# Designing a helical minibinder for a tail fiber assembly protein

A phenylalanine on one of the target's helices lies beside a proline and a tyrosine from neighboring strands, forming a patch of rings that a binder can rest against. The target is a tail fiber assembly protein from Morganellaceae, possibly a single domain of it, and the binder has 79 residues.

Target sequence: MDYYYSATMNAFYPVSLKQNYIDAGSFPSDAIEVSLDLFLEFSRKNIGKTRGADENGLPVWISTPEPTQNELIESAKYKKQSLLKEISSSIDILQDAVNLGIATNDEIAVLNENKERRVLISRIDVSLAPNISWP

Starting binder: NKIKKKIKKILKKIQMFLFDLAQDIIYDIAKSEEKKRKKHHHHDDDDDDDEYINIAEQILKIILKLLKIIKKLLKILDQ

Folding the sequences together gives this model.
Amino acid sequence: MDYYYSATMNAFYPVSLKQNYIDAGSFPSDAIEVSLDLFLEFSRKNIGKTRGADENGLPVWISTPEPTQNELIESAKYKKQSLLKEISSSIDILQDAVNLGIATNDEIAVLNENKERRVLISRIDVSLAPNISWP
Amino acid sequence: NKIKKKIKKILKKIQMFLFDLAQDIIYDIAKSEEKKRKKHHHHDDDDDDDEYINIAEQILKIILKLLKIIKKLLKILDQ
């Protein structure tokens, strides 16, 4: 099966499905035909690299761009919010088990550990990203 | 209009998801076809790879039809 590559979309398209993509309005005007071997090389995972397009419209490996400080902070904010939500849900369930008198000793220990972890997470200064130790 | 904006956002998220899923399926088909090409030197009467390729191609065609529908819906919402 032969493939098209589009530099503008940074994506591959099977030649046999060209009309299906056209019907969906998703076939780019800059598509060029490439070999199966080129498609497989640049569709695989390559640690530390990201696929880009060269000046001839062909795929090339480039180094993964470093995130900006603002992007690192925003990512840390999201992670902090996600961790607080998950740990609060766990605490609520474990606290219910304690309140109902059905908590095991292991559940009580996890409850106390999670309460401590929640406090530590809440105190994290995300402006220090990426130098953050997550509890 | 608030509801209209929310529906457009959801449709665009679905569109991106389906496009990415299609790219993953295309890669899997190509890997299966490459594996089958190499098997020409070793006779194998088990056609599990052919069945997978056929199912994956049908799923891919369905995904492309869904993308067509989403494009039409987004165009209607832009009127």

All structures and binding effects described here come from computation, not experiment.

The binder's first helix lies against that patch (target F39, P14 and Y3), and its second runs along the target from L17 to G25. Each variant is built on, and compared with, the best design so far, called the template.

## Variant 1: L to I at position 64

Binder L64, on the second helix, rests against target N20 and Y21. With isoleucine in its place, predicted binding is stronger, and the variant becomes the template. I64 keeps the same partners, so its branching near the backbone may simply fit them better. Nearby, binder K68 gains a hydrogen bond to the backbone of target D23.

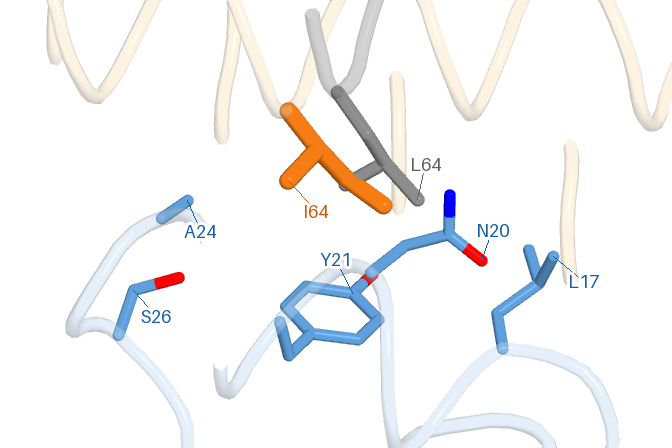
L to I at position 64 near target N20 and Y21, with the old side chain gray, the new one orange and target residues blue. Each close-up shows one of several predicted models, with close polar atoms joined by dashes; the description keeps to bonds found in a majority of the models.

## Variant 2: K to L at position 31

On the first helix, binder K31 touches target L40. Substituting leucine leaves predicted binding essentially unchanged, so K31 stays. Leucine reaches L40 too, and the nonpolar stem of lysine probably already supplies what this contact offers.

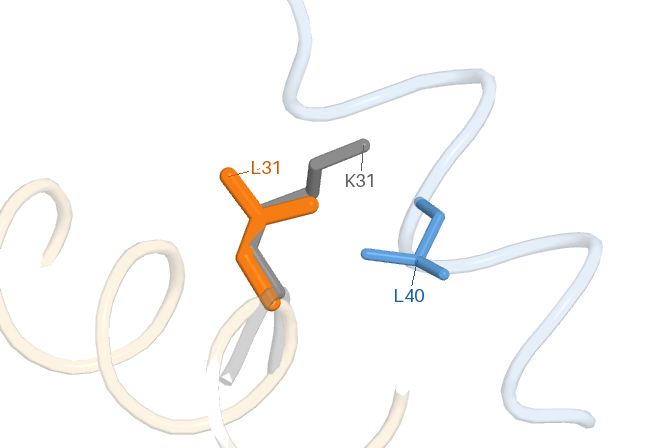
K to L at position 31, beside target L40.

## Variant 3: Q to Y at position 23, Y to Q at 27, I to Y at 64, K to I at 68

Binder Q23 touches target A11 and hydrogen-bonds to the backbone of F12, while binder Y27 lies across target F39, L40, S43 and R44. Binder I64 meets target N20 and Y21, and binder K68 touches target A24 and bonds to the D23 backbone.

Together, the replacements are predicted to impair binding severely, and the template stands. No reliable bound arrangement emerges. Removing backbone hydrogen bonds from both helices while adding bulky rings could explain this, but no single replacement can be blamed.

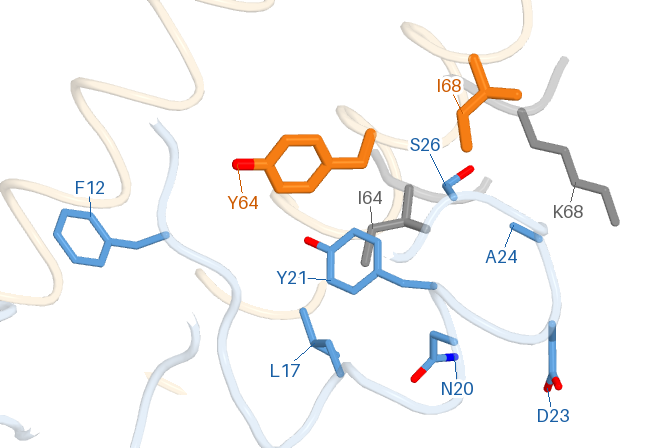
I to Y at position 64 and K to I at 68, with target N20, Y21, D23 and A24.

## Variant 4: L to V at position 60

Binder L60 sits against target L17, one helical turn from position 64. Shortening it to valine is computed to be favorable, and V60 joins I64 in the template. Valine still touches L17, and the only contact lost is between binder Y27 and target R44. The contacts do not explain the gain, though a compact side chain may let the helix settle more comfortably.

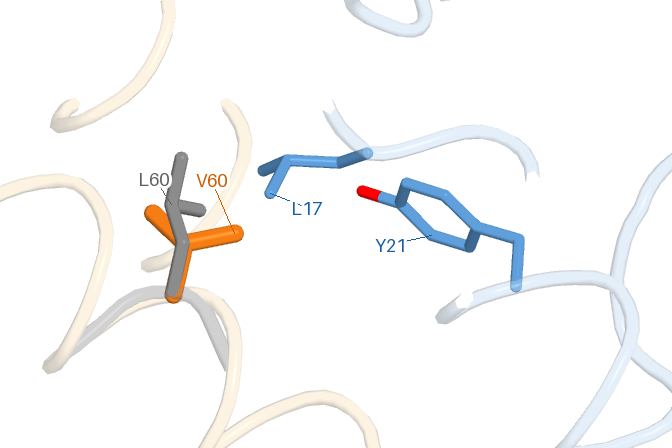
L to V at position 60, with target L17 and Y21.

## Variant 5: I to F at position 26

Binder I26 nestles among target Y3, P14 and F39. Predicted binding is weaker with phenylalanine, so I26 is retained. F26 keeps those partners, reaches target Y21 and makes a backbone hydrogen bond to Y3. However, binder Y27 loses target F39 and binder K61 loses target N20. In these surroundings, the ring may fit only by displacing its neighbors.

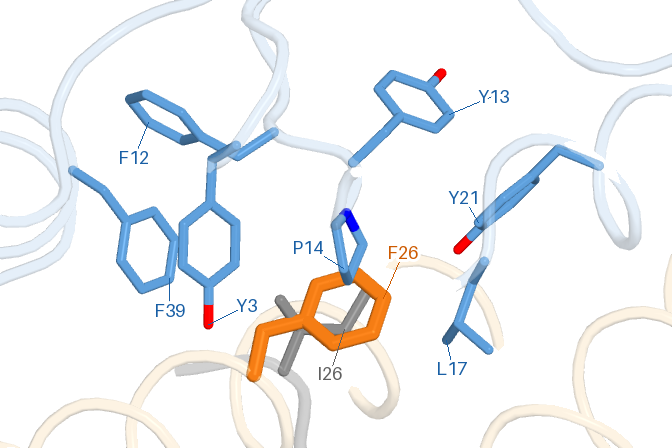
I to F at position 26, among target Y3, P14, Y21 and F39.

## Variant 6: Y to M at position 27

The ring of binder Y27 covers target F39, L40 and S43. Methionine makes no appreciable difference to predicted binding and is not adopted. M27 touches only S43, which suggests that the broad tyrosine contact contributes less than its size implies.

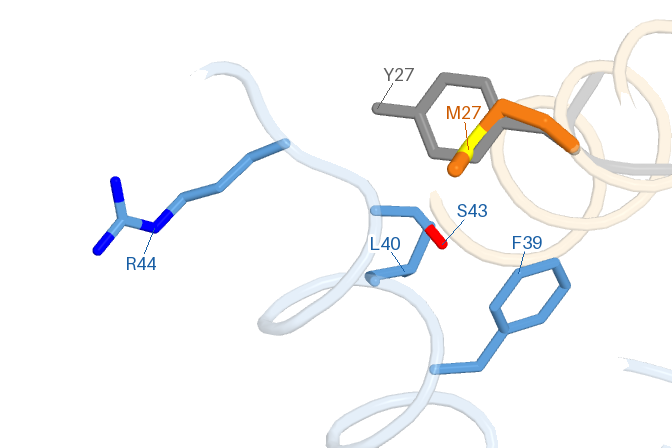
Y to M at position 27, with target F39, L40 and S43.

## Variant 7: F to H at position 19, Q to V at 23, E to L at 33, E to D at 34

Binder F19 lies on target M9 and A11, and binder Q23 bonds to the target's F12 backbone. Binder E33 touches target M1 and hydrogen-bonds to Y3, while binder E34 leans on target L40.

This combination is computed to be strongly unfavorable and is set aside. Binder H19 only grazes target A11 and Y13, and V23 and L33 find no lasting partner. Binder D34 keeps target L40 but brings its negative charge near target D37. Lost packing, lost hydrogen bonds and repulsion may all contribute.

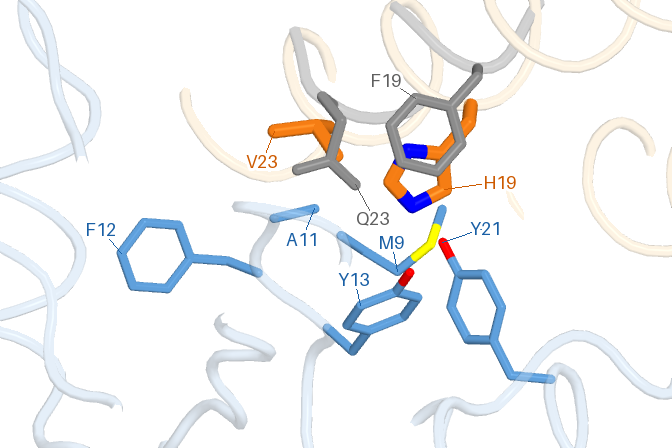
F to H at position 19 and Q to V at 23, with target M9, A11, F12 and Y13.

## Variant 8: A to I at position 30

The methyl group of binder A30 faces target Y3 and F39. With isoleucine there, predicted binding is greatly reduced, and alanine stays. I30 touches the same rings, but binder Y27 and E34 both lose target L40. The larger side chain probably acts as a wedge where the helix needs to lie close.

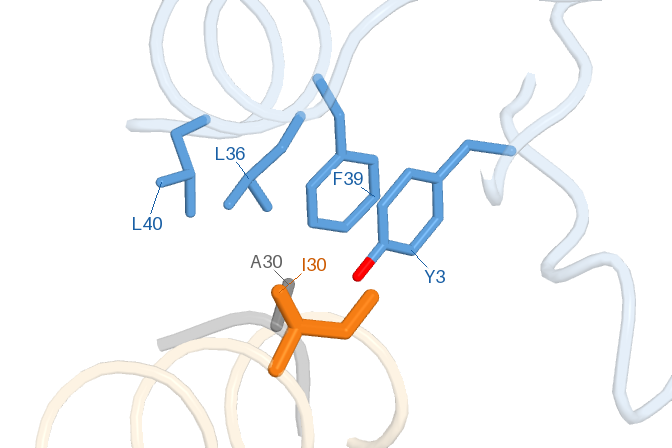
A to I at position 30, facing target Y3, F39 and L40.

## Variant 9: K to D at position 61

Binder K61 lies along target L17 and N20. Despite the charge reversal, predicted binding is about the same with aspartate, and the template keeps lysine. D61 trades the packing for a hydrogen bond to N20, apparently an even exchange.

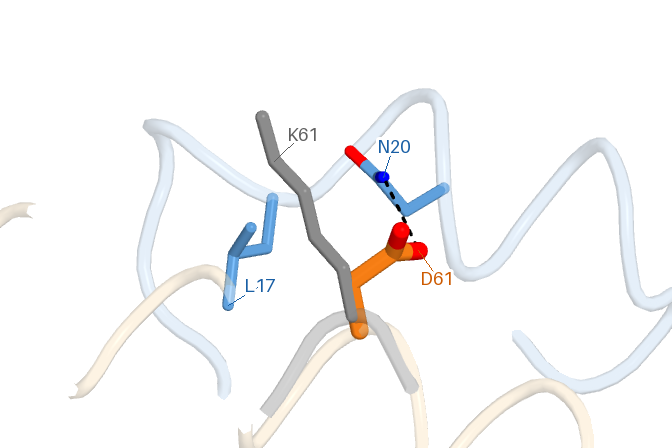
K to D at position 61, near target L17 and N20.

## Variant 10: I to T at position 26

Threonine, smaller and more polar, replaces binder I26 between target Y3, P14 and F39. Predicted binding holds level, and the replacement is not kept. T26 touches only P14, while binder F19 picks up target Y13. Either isoleucine gains little from the aromatic rings, or shifts elsewhere make up the loss.

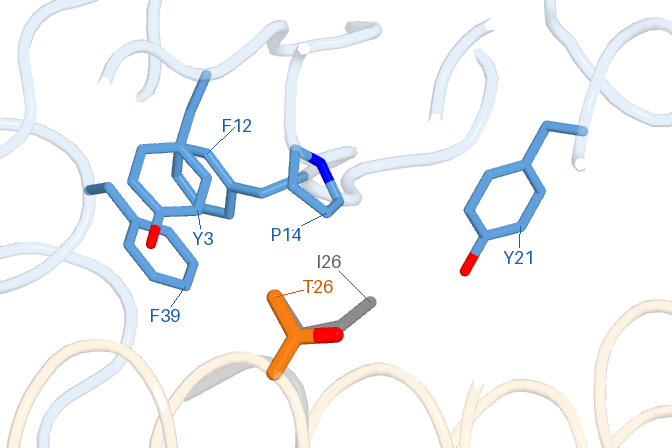
I to T at position 26, with target Y3, P14 and F39.

## Variant 11: Y to M at position 27, E to L at 34, I to M at 64, K to M at 71

In the template, binder Y27 covers target F39, L40 and S43, and binder E34 also touches L40. Binder I64 meets target N20 and Y21, and binder K71 hydrogen-bonds to the backbone of target G25.

The set is computed to be roughly neutral, so the template stands. Binder M27 keeps only target S43, while L34 reaches target L40 and R44. Binder M64 preserves the contacts of isoleucine, and M71 rests on target A24. New nonpolar contacts may offset those lost, though individual effects are hidden.

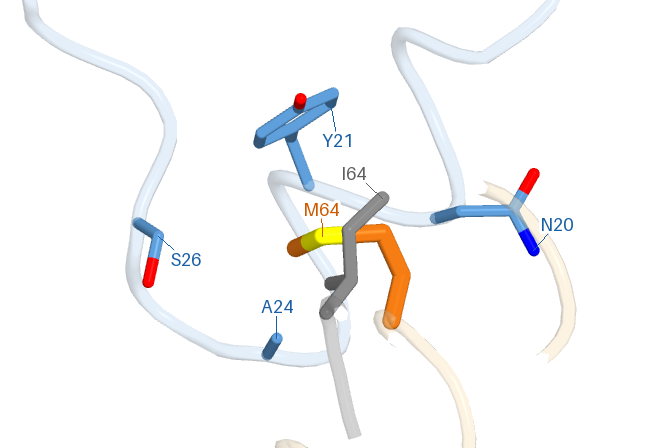
I to M at position 64, with target N20, Y21 and A24.

## Variant 12: E to K at position 34

Binder E34 touches target L40, not far from the acidic target D37. A switch to lysine leaves predicted binding where it was and is not adopted here. K34 keeps L40 and forms a salt bridge with D37. Such pairs often yield little near a surface, where water competes for both charges.

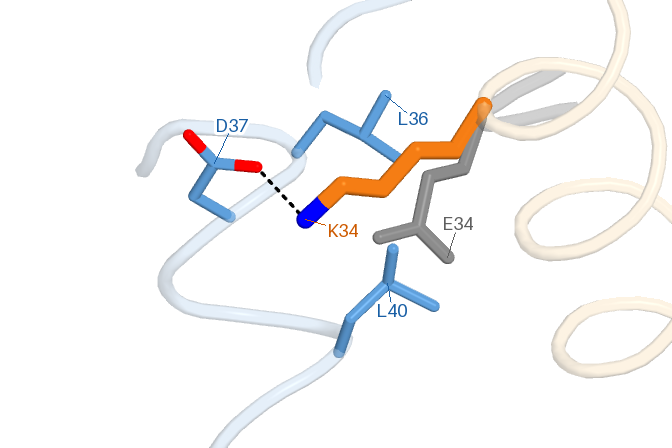
E to K at position 34, beside target D37 and L40.

## Variant 13: I to L at position 26

Binder I26, in contact with target Y3, P14 and F39, is exchanged for its isomer leucine. Predicted binding is neither stronger nor weaker, and isoleucine remains. Like threonine, L26 touches only P14, again suggesting that this template tolerates several modestly sized side chains here.

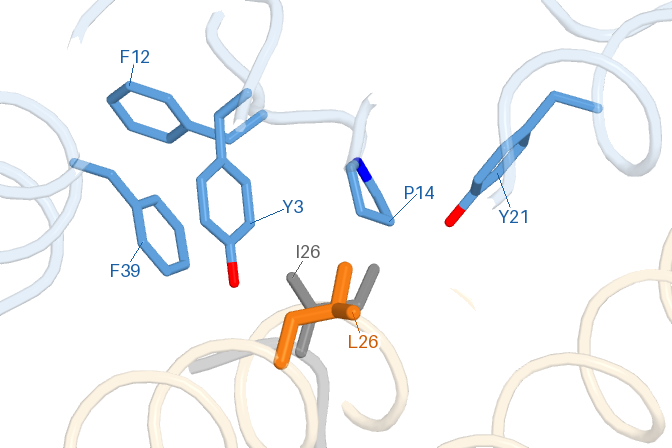
I to L at position 26, with target Y3, P14 and F39.

## Variant 14: Y to I at position 27, K to L at 31, E to I at 57, V to E at 60

Binder Y27 spans target F39, L40 and S43, and binder K31 also meets L40. On the second helix, E57 hydrogen-bonds to target S16 and V60 touches target L17.

The group is predicted to impair binding and is dropped. Binder I27 keeps target F39 and S43, but L31 hardly reaches target L40. Binder I57 loses the hydrogen bond and only brushes target L17. Binder E60 still touches L17 and bonds to target Y21. The lost S16 bond and a charge against nonpolar L17 are plausible costs, though neither is tested alone.

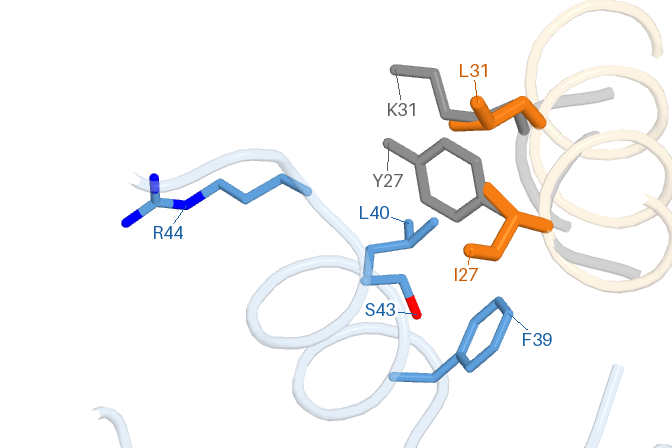
Y to I at position 27 and K to L at 31, with target F39, L40 and S43.

## Variant 15: E to R at position 34

Arginine replaces binder E34, whose side chain rests on target L40. No clear change in predicted binding follows, so glutamate stays. R34 touches L40 without forming a salt bridge to target D37. Together with the lysine result, this suggests that charge here matters little by itself.

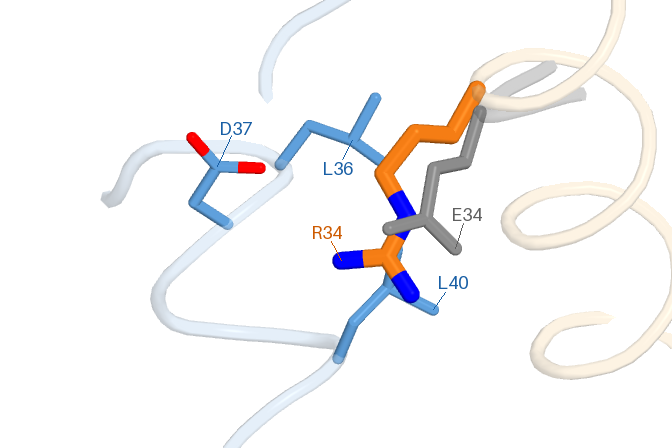
E to R at position 34, near target D37 and L40.

## Variant 16: I to F at position 26, A to G at 30, E to K at 34, K to R at 71

Binder I26 touches target Y3, P14 and F39, and binder A30, one turn along, shares Y3 and F39. Binder E34 meets target L40, and binder K71 bonds to the target's G25 backbone.

Predicted binding is improved, and all four replacements enter the template. Binder F26 now lies among target F12, P14, L17, Y21 and F39, while G30 makes only faint contact. Binder K34 pairs with target D37, and R71 bonds to the backbone of target A24.

On their own, F26 is computed to be unfavorable and K34 neutral, so context matters. Removing the methyl group at position 30 may let the helix shift and seat the ring better. This remains an inference, because neither G30 nor R71 is tested alone.

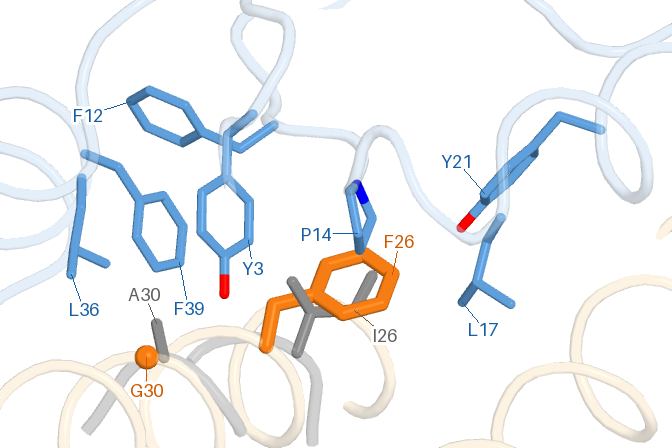
I to F at position 26 and A to G at 30, with target F12, P14, L17, Y21 and F39.

## Variant 17: I to T at position 64

Binder I64 rests on target N20 and Y21, and threonine offers similar branching in a smaller, polar side chain. Predicted binding is much weaker, and I64 is retained. T64 keeps both partners, but binder F26 loses target L17 and binder K61 loses target N20. The position appears to need nonpolar bulk as well as a suitable shape.

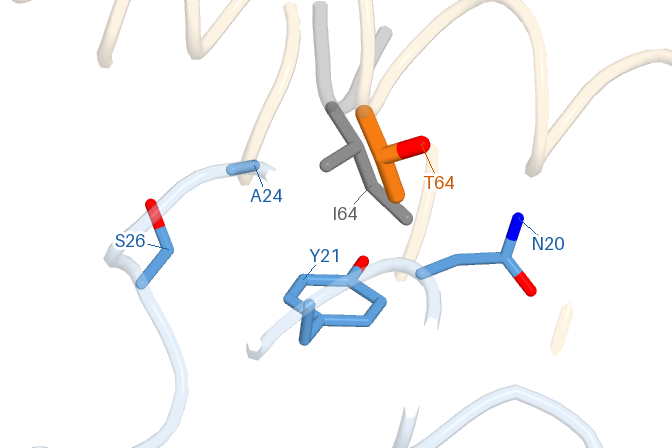
I to T at position 64, against target N20 and Y21.

## The final design

Variant 16 is the best overall, with a confidently modelled interface and predicted binding far stronger than at the start. It differs from the starting binder by F26, G30, K34, V60, I64 and R71.

Final binder: NKIKKKIKKILKKIQMFLFDLAQDIFYDIGKSEKKKRKKHHHHDDDDDDDEYINIAEQIVKIIIKLLKIIRKLLKILDQ

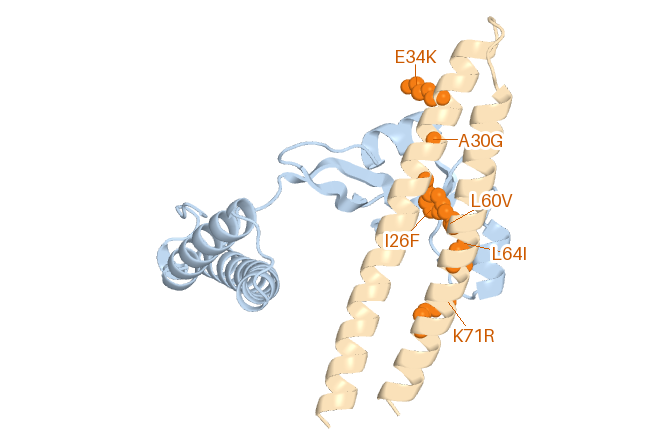
The final complex, with the target pale blue, the binder pale orange and side chains that differ from the start as orange spheres.

## What this target wants from a binder

The predictions favor compact nonpolar side chains on the binder's second helix: valine at position 60 against target L17, and isoleucine at 64 against target N20 and Y21. On the first helix they favor a very small residue at 30. Phenylalanine at 26 fills the hollow around target P14, Y21 and F39, but is favored only in the combination that includes glycine at 30.

Binder F19 and the hydrogen bonds from binder Q23, E57 and K68 are sensible to preserve, although the evidence comes only from grouped replacements. Positions 27, 31, 34 and 61 appear more tolerant. The predictions argue most clearly against a bulky residue at 30, a small polar one at 64, and a ring at 26 with no adjustment around it.